Student: The target is an archaeal thioredoxin: MPLLDRLNRIVGGTISDLREGSFDDFVEGSRLAFVDFWASWCRPCRAMAPVIRSLAREYTDIAFGKVDTEAERALAERFAVRSIPTYLLFRNGKVVERFPGVATRDRLARKIEKWR

The starting minibinder is: MSITLEEVKELLEENDGQIRFDTGVLVLDLAQDEDGEVALTNVGYSPAATDEEKEGLDEIFKAIIAAAFIDAEAMLDAFNSFVEEAGLTIEVSQ

Modelled complex:
Amino acid sequence: MPLLDRLNRIVGGTISDLREGSFDDFVEGSRLAFVDFWASWCRPCRAMAPVIRSLAREYTDIAFGKVDTEAERALAERFAVRSIPTYLLFRNGKVVERFPGVATRDRLARKIEKWR
Amino acid sequence: MSITLEEVKELLEENDGQIRFDTGVLVLDLAQDEDGEVALTNVGYSPAATDEEKEGLDEIFKAIIAAAFIDAEAMLDAFNSFVEEAGLTIEVSQ
């Protein structure tokens, strides 16, 4: 595991950029992982970014990652991400929650707490 | 022209959980979550929009997005208000 990723886990509030080659290790390496599927042209994705950062700062025991769907089309296809933003919650490497579109901080936090 | 939450849910069910409304000026993309609720996935310029029509749309995009943080009906109310004030029609795809 790269040193920078270890330091980011220790500090908390870090959202990792995920690619095909690092994705499985990321979601399997934590009990819970929250993954943000986004693209730069997506206005609602940009509006959600501060919400996701806020969650990452609060839930330091959870791995937070993001996938640029323009750069990582295979990952989007693998998880049937047909619209963005989409948020997936993984427990022990398996999808347990899926949220297409804009969602409130409270709704996302409730789902995290459900699986914590 | 106005579109209701009920009509949106029917269209989403008929279109495998995602749709685009294209007004010729702006587009609104919607998806249906596992609970059957409507969620905003995109708002942006229609491919048919002229440079003149694009002016001022950023404020409309912000209003629709802010309304989406309240609920789907608030979001649709904002969208419908723009469509009605601008005298636009809606084309559905996907």

Tutor: All structures and binding outcomes here come from computational prediction, with nothing measured experimentally.

Student: What does F82Y do? In the binder's third helix, F82 has no steady contact with the target.

Tutor: Predicted binding is improved, and this mutant becomes the reference. Y82 makes no steady contact either, so the interface doesn't explain the gain.

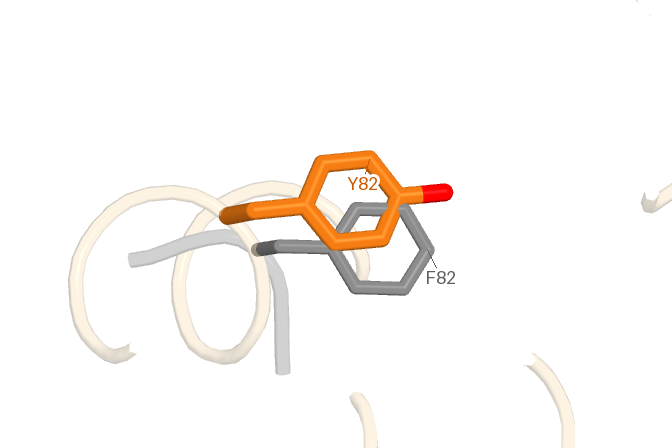
F82Y has no target residue near enough to draw; close-ups show old side chains in gray, new ones in orange and target residues in blue. Here and below, any dashes link polar atoms that lie close in one sampled model; the description keeps to bonds found in a majority of the models.

Student: And A39L? In the binder's third strand, A39 rests against the target's G101.

Tutor: It scores below the reference, so alanine stays. L39 leans on the target's P100 instead. Glycine has no side chain, so a partner can approach it closely, and leucine may be too bulky for that approach.

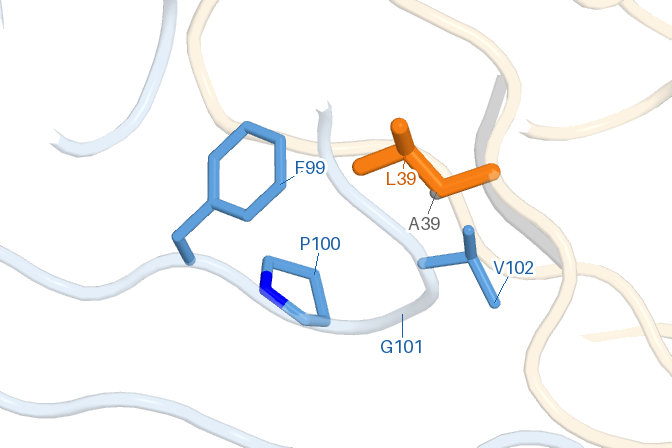
A39L beside target residues F99 to V102.

Student: On the same strand, T41 touches the target's S83. What about T41D?

Tutor: Predicted affinity is much lower, and the mutant has no reliable bound arrangement. Threonine's branched shape suits strands, whereas aspartate favors them less and brings a charge that is costly to bury. Either could matter.

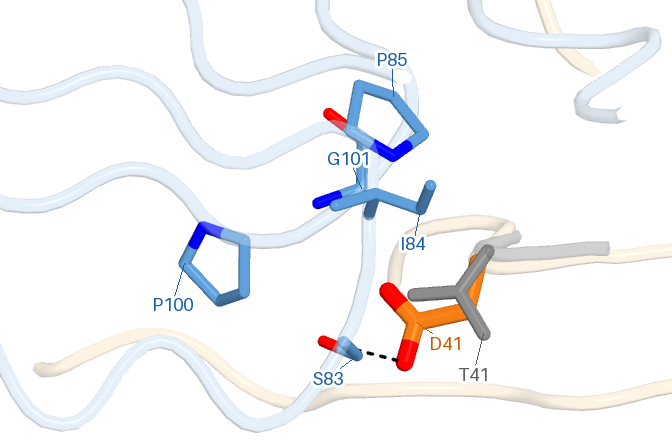
T41D with target residues S83, I84, P85, P100 and G101.

Student: How does Q18L fare? Q18, in the binder's first strand, lies against the target's R82.

Tutor: It comes out ahead in the prediction and is carried forward. L18 touches the same arginine. The stem of an arginine side chain is hydrocarbon, and leucine probably suits it better than a polar amide does.

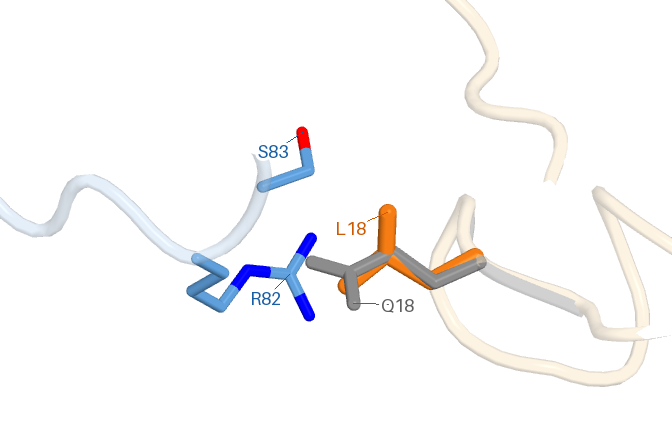
Q18L near target residues R82 and S83.

Student: The binder's L40, in the third strand, contacts the target's P44 and V102, with a backbone-to-backbone hydrogen bond to V102. What happens with L40D?

Tutor: The mutant scores far below the reference, and the prediction cannot place it confidently on the target. Proline and valine offer a nonpolar surface, where a carboxylate would likely shed water without finding a partner.

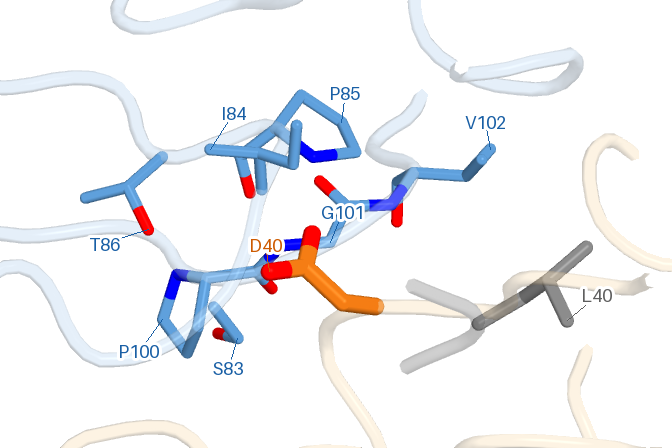
L40D laid onto the earlier design's pose, with target residues S83 to T86 and P100 to V102.

Student: What of F69Q? From the binder's second helix, F69 reaches the target's A47, M48, V51 and V102.

Tutor: Predicted binding is greatly reduced. Q69 forms a hydrogen bond to the backbone of the target's A47, but the hydrophobic contacts are gone. One polar bond seems a poor exchange for covering that patch.

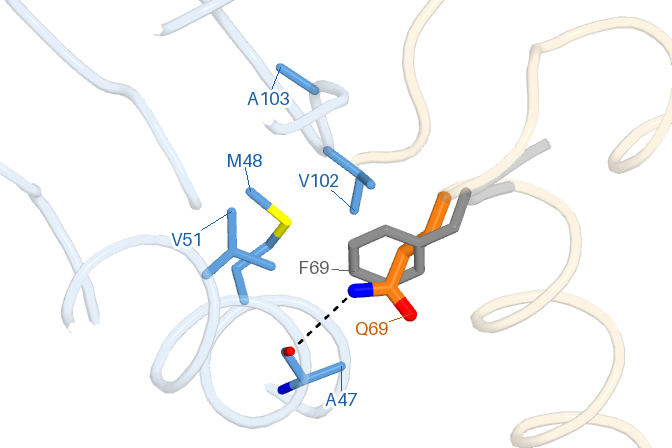
F69Q with target residues A47, M48, V51, V102 and A103.

Student: Suppose L40W and A68Q come together. L40 sits on the target's P44 and V102, and A68, in the second helix, also touches V102.

Tutor: That is expected to be a much weaker binder, with no trustworthy pose. Both side chains grow beside the same target valine, so crowding is plausible, but the pair doesn't tell us which mutation is responsible.

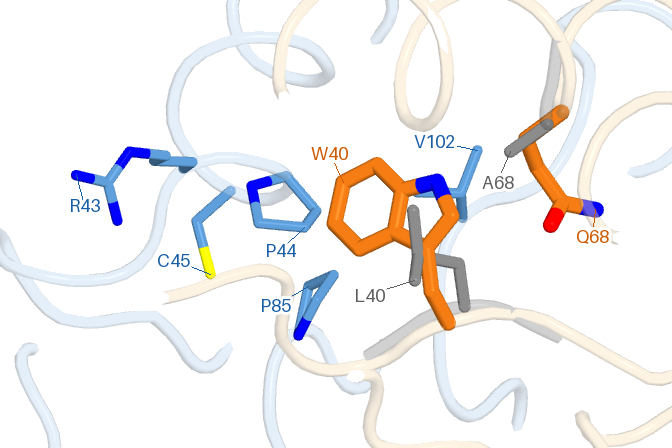
L40W and A68Q laid onto the earlier design's pose, with target residues R43, P44, C45, P85 and V102.

Student: What about L40P with D58E? L40 has those same contacts, and D58, in the second helix, forms a salt bridge with the target's R43.

Tutor: The pair comes out far behind in the prediction. E58 keeps the salt bridge, and P40 keeps both its contact and its backbone bond with the target's V102, but loses P44. The binder's A39 now touches V102, while A68 no longer does. Proline may distort the strand and cover less surface, though its effect isn't separated from that of D58E.

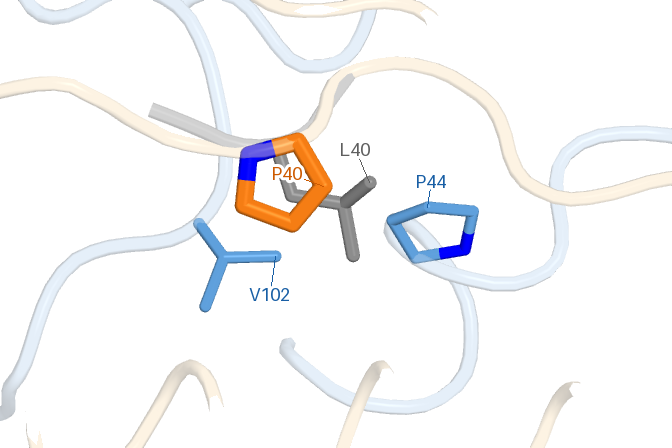
L40P beside target residues P44 and V102.

Student: And A68W alone, replacing the alanine that touches the target's V102?

Tutor: Predicted affinity drops sharply, and no dependable complex emerges. The helix probably lies too close to the target here to admit tryptophan. This makes crowding at position 68 a possible explanation for the L40W and A68Q result too.

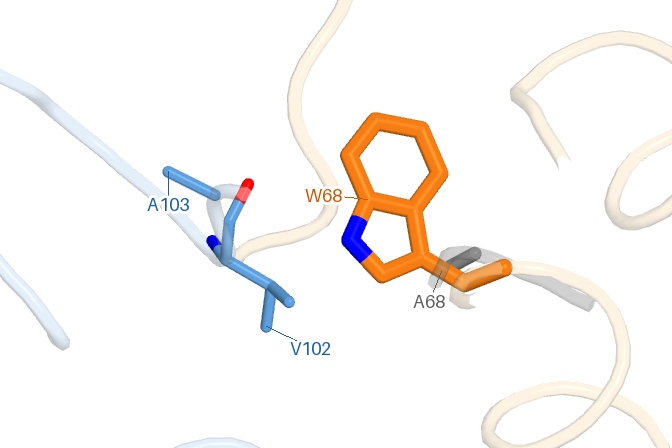
A68W beside target residues V102 and A103.

Student: How about D16S with F69L? D16, in a binder loop, has a backbone hydrogen bond to the target's R82, and F69 covers the patch of A47, M48, V51 and V102.

Tutor: This mutant scores above the reference and replaces it. S16 has no steady target contact, L69 only grazes the target's A47, M48, V102 and T104, and the binder's A68 loses its contact with V102. Sparser contacts don't explain a gain. Leucine may fit more comfortably while staying nonpolar, but this pair alone can't assign the credit.

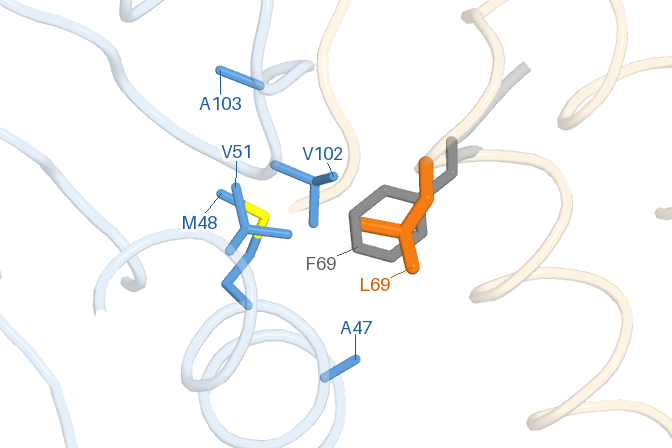
F69L with target residues A47, M48, V51, V102 and A103.

Student: In the binder's second strand, D33 lies against the target's P100 and forms a salt bridge with R107. What does D33E do?

Tutor: Predicted binding is reduced, so aspartate stays. E33 keeps both contacts and adds the target's F99, and the binder's L69 settles against V102. However, the binder's D35 loses a salt bridge with the target's K111. The extra length may shift the neighboring loop, even though the charge is the same.

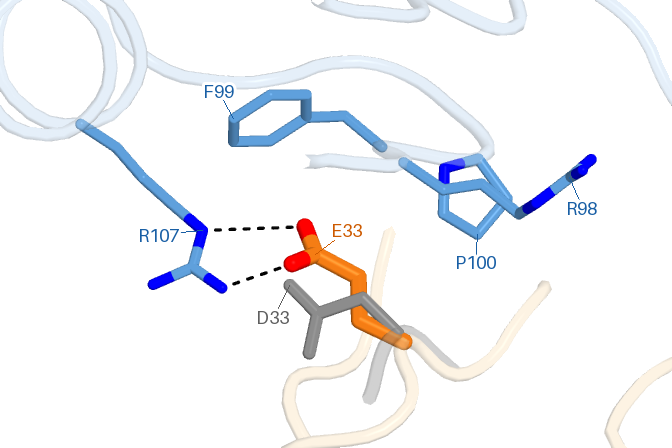
D33E with target residues R98, F99, P100 and R107.

Student: And D33Y with I70E? D33 again starts on the target's P100 and R107, while I70, in the second helix, just brushes T104.

Tutor: Together they score well below the reference, by a large margin. Y33 touches the target's F99, P100 and R107 and hydrogen-bonds to the backbone of V102, while E70 still only brushes T104. The salt bridge to R107 from position 33 disappears, as do the binder's D35 bridge to K111 and its E37 contact with R107. Lost charge pairing is a likely cause, but I70E may contribute.

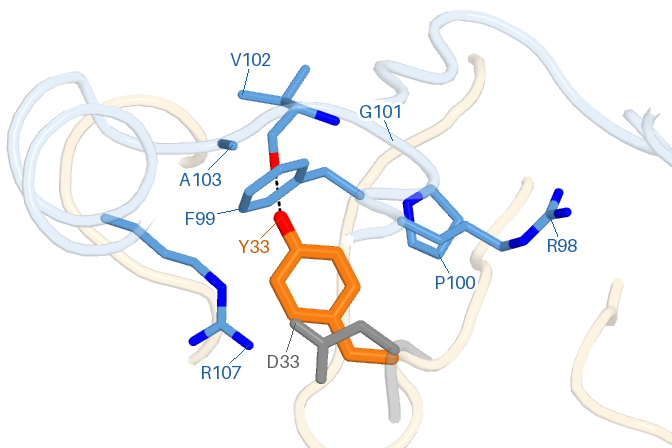
D33Y with target residues R98 to A103 and R107.

Student: What if the only mutation at that aspartate, with its P100 contact and R107 bridge, is D33V?

Tutor: Predicted affinity is far lower. V33 touches the target's F99 and P100, and the binder's A68 and L69 gain contact with V102. But positions 33 and 35 lose their bridges to R107 and K111, and the binder's E34 comes near the target's similarly charged E97. Taken together, the mutants suggest that position 33 needs both a negative charge and a short reach.

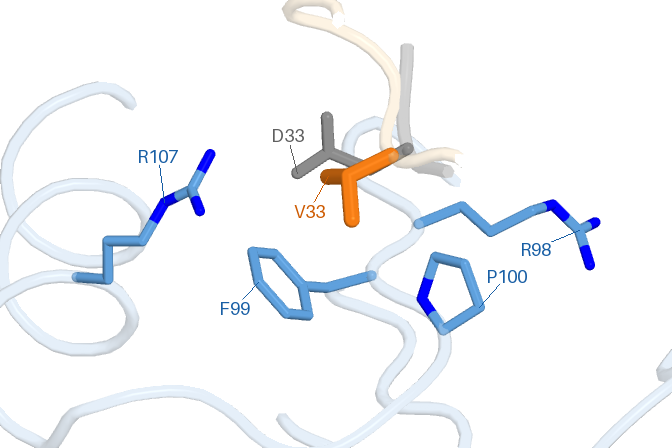
D33V with target residues R98, F99, P100 and R107.

Student: Back on the third strand, where A39 rests against the target's G101, how does A39G fare?

Tutor: It is expected to be a stronger binder and becomes the reference. G39 only skims the target's P100, G101 and V102, while the binder's T41 gains contact with I84. The binder's I65 loses P44, and its D35 approaches the negative E97, apparently tolerable costs. Since leucine scored below alanine here, less bulk probably lets the strand settle better.

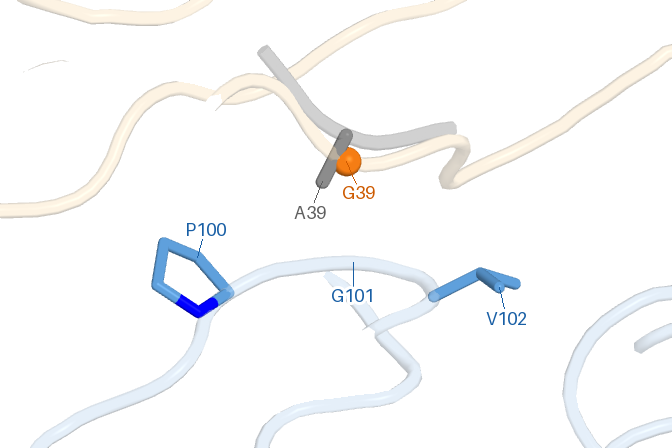
A39G beside target residues P100, G101 and V102.

Student: The binder's L69 now lies against the target's M48. What does L69F do?

Tutor: It falls far behind in the prediction, so leucine stays. F69 again covers the target's A47, M48, V51 and V102, the binder's A68 regains V102, and D35 moves away from E97. Those changes look favorable, so the contacts don't account for the loss. The comparison does isolate a preference for leucine in this background, perhaps because the ring strains the fit.

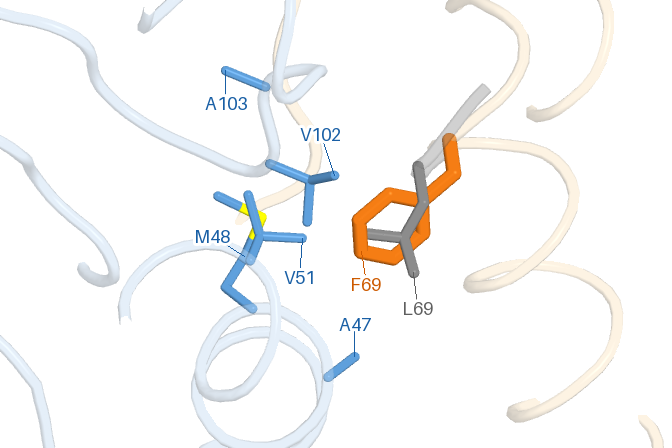
L69F with target residues A47, M48, V51, V102 and A103.

Student: And I65Q? In the second helix, I65 lies along the target's R43.

Tutor: The mutant scores below the reference and is not kept. Q65 still touches that arginine, but the binder's V43 loses its backbone hydrogen bond to it. Isoleucine may hold the arginine's stem in a position that supports the bond.

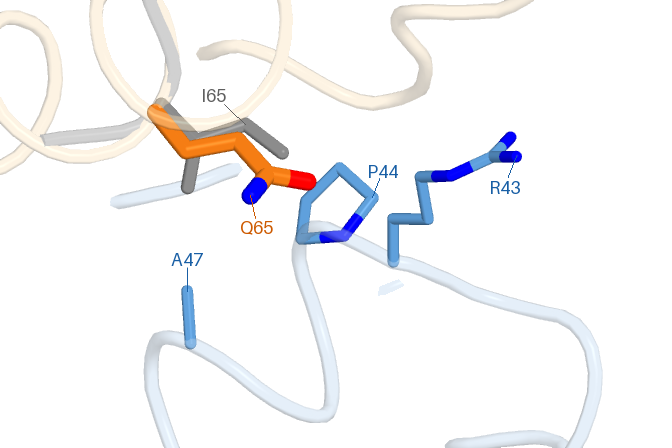
I65Q with target residues R43, P44 and A47.

Student: Which design is best overall?

Tutor: The one combining D16S, Q18L, A39G, F69L and F82Y. It scores far above the starting design and has a confidently predicted interface. Its sequence is: MSITLEEVKELLEENSGLIRFDTGVLVLDLAQDEDGEVGLTNVGYSPAATDEEKEGLDEIFKAIIAAALIDAEAMLDAFNSYVEEAGLTIEVSQ

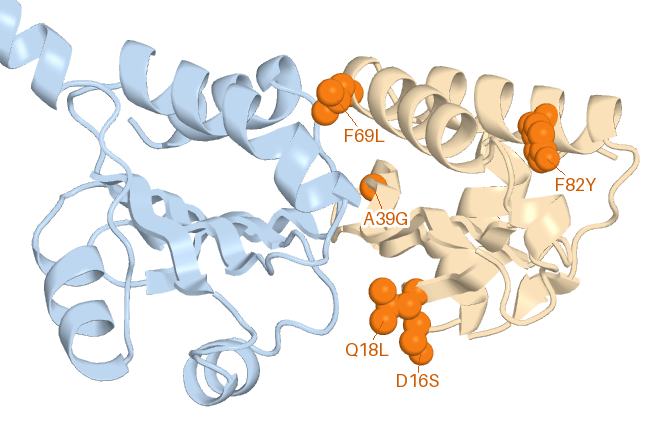
The whole final complex, with the target in pale blue, the binder in pale orange and side chains that differ from the start as orange spheres.

Student: What does this target want from a binder?

Tutor: The predictions favor a closely fitting strand, with glycine at binder position 39, leucine at 40 against the target's P44 and V102, and threonine at 41 against S83 and I84. The backbone bond from L40 to V102 is part of that fit. On the neighboring helix, they favor a small residue at 68 and a moderately sized nonpolar one at 69, facing the target's M48.

The target's arginines appear to want partners for both stem and tip. The binder's L18 lies on R82, which also hydrogen-bonds to the backbone of S16. The binder's F61 and I65 lie on R43, with D58 pairing its charge. A short acidic side chain at binder position 33 meets R107, supported by D35, which bridges to R107 and K111.

The predictions argue against aspartate at binder positions 40 and 41, bulk at 39 and 68, glutamine at 65 and 69, and lengthening or neutralizing D33. Extra contacts alone are a poor guide, since several mutants gain them while their predicted binding falls.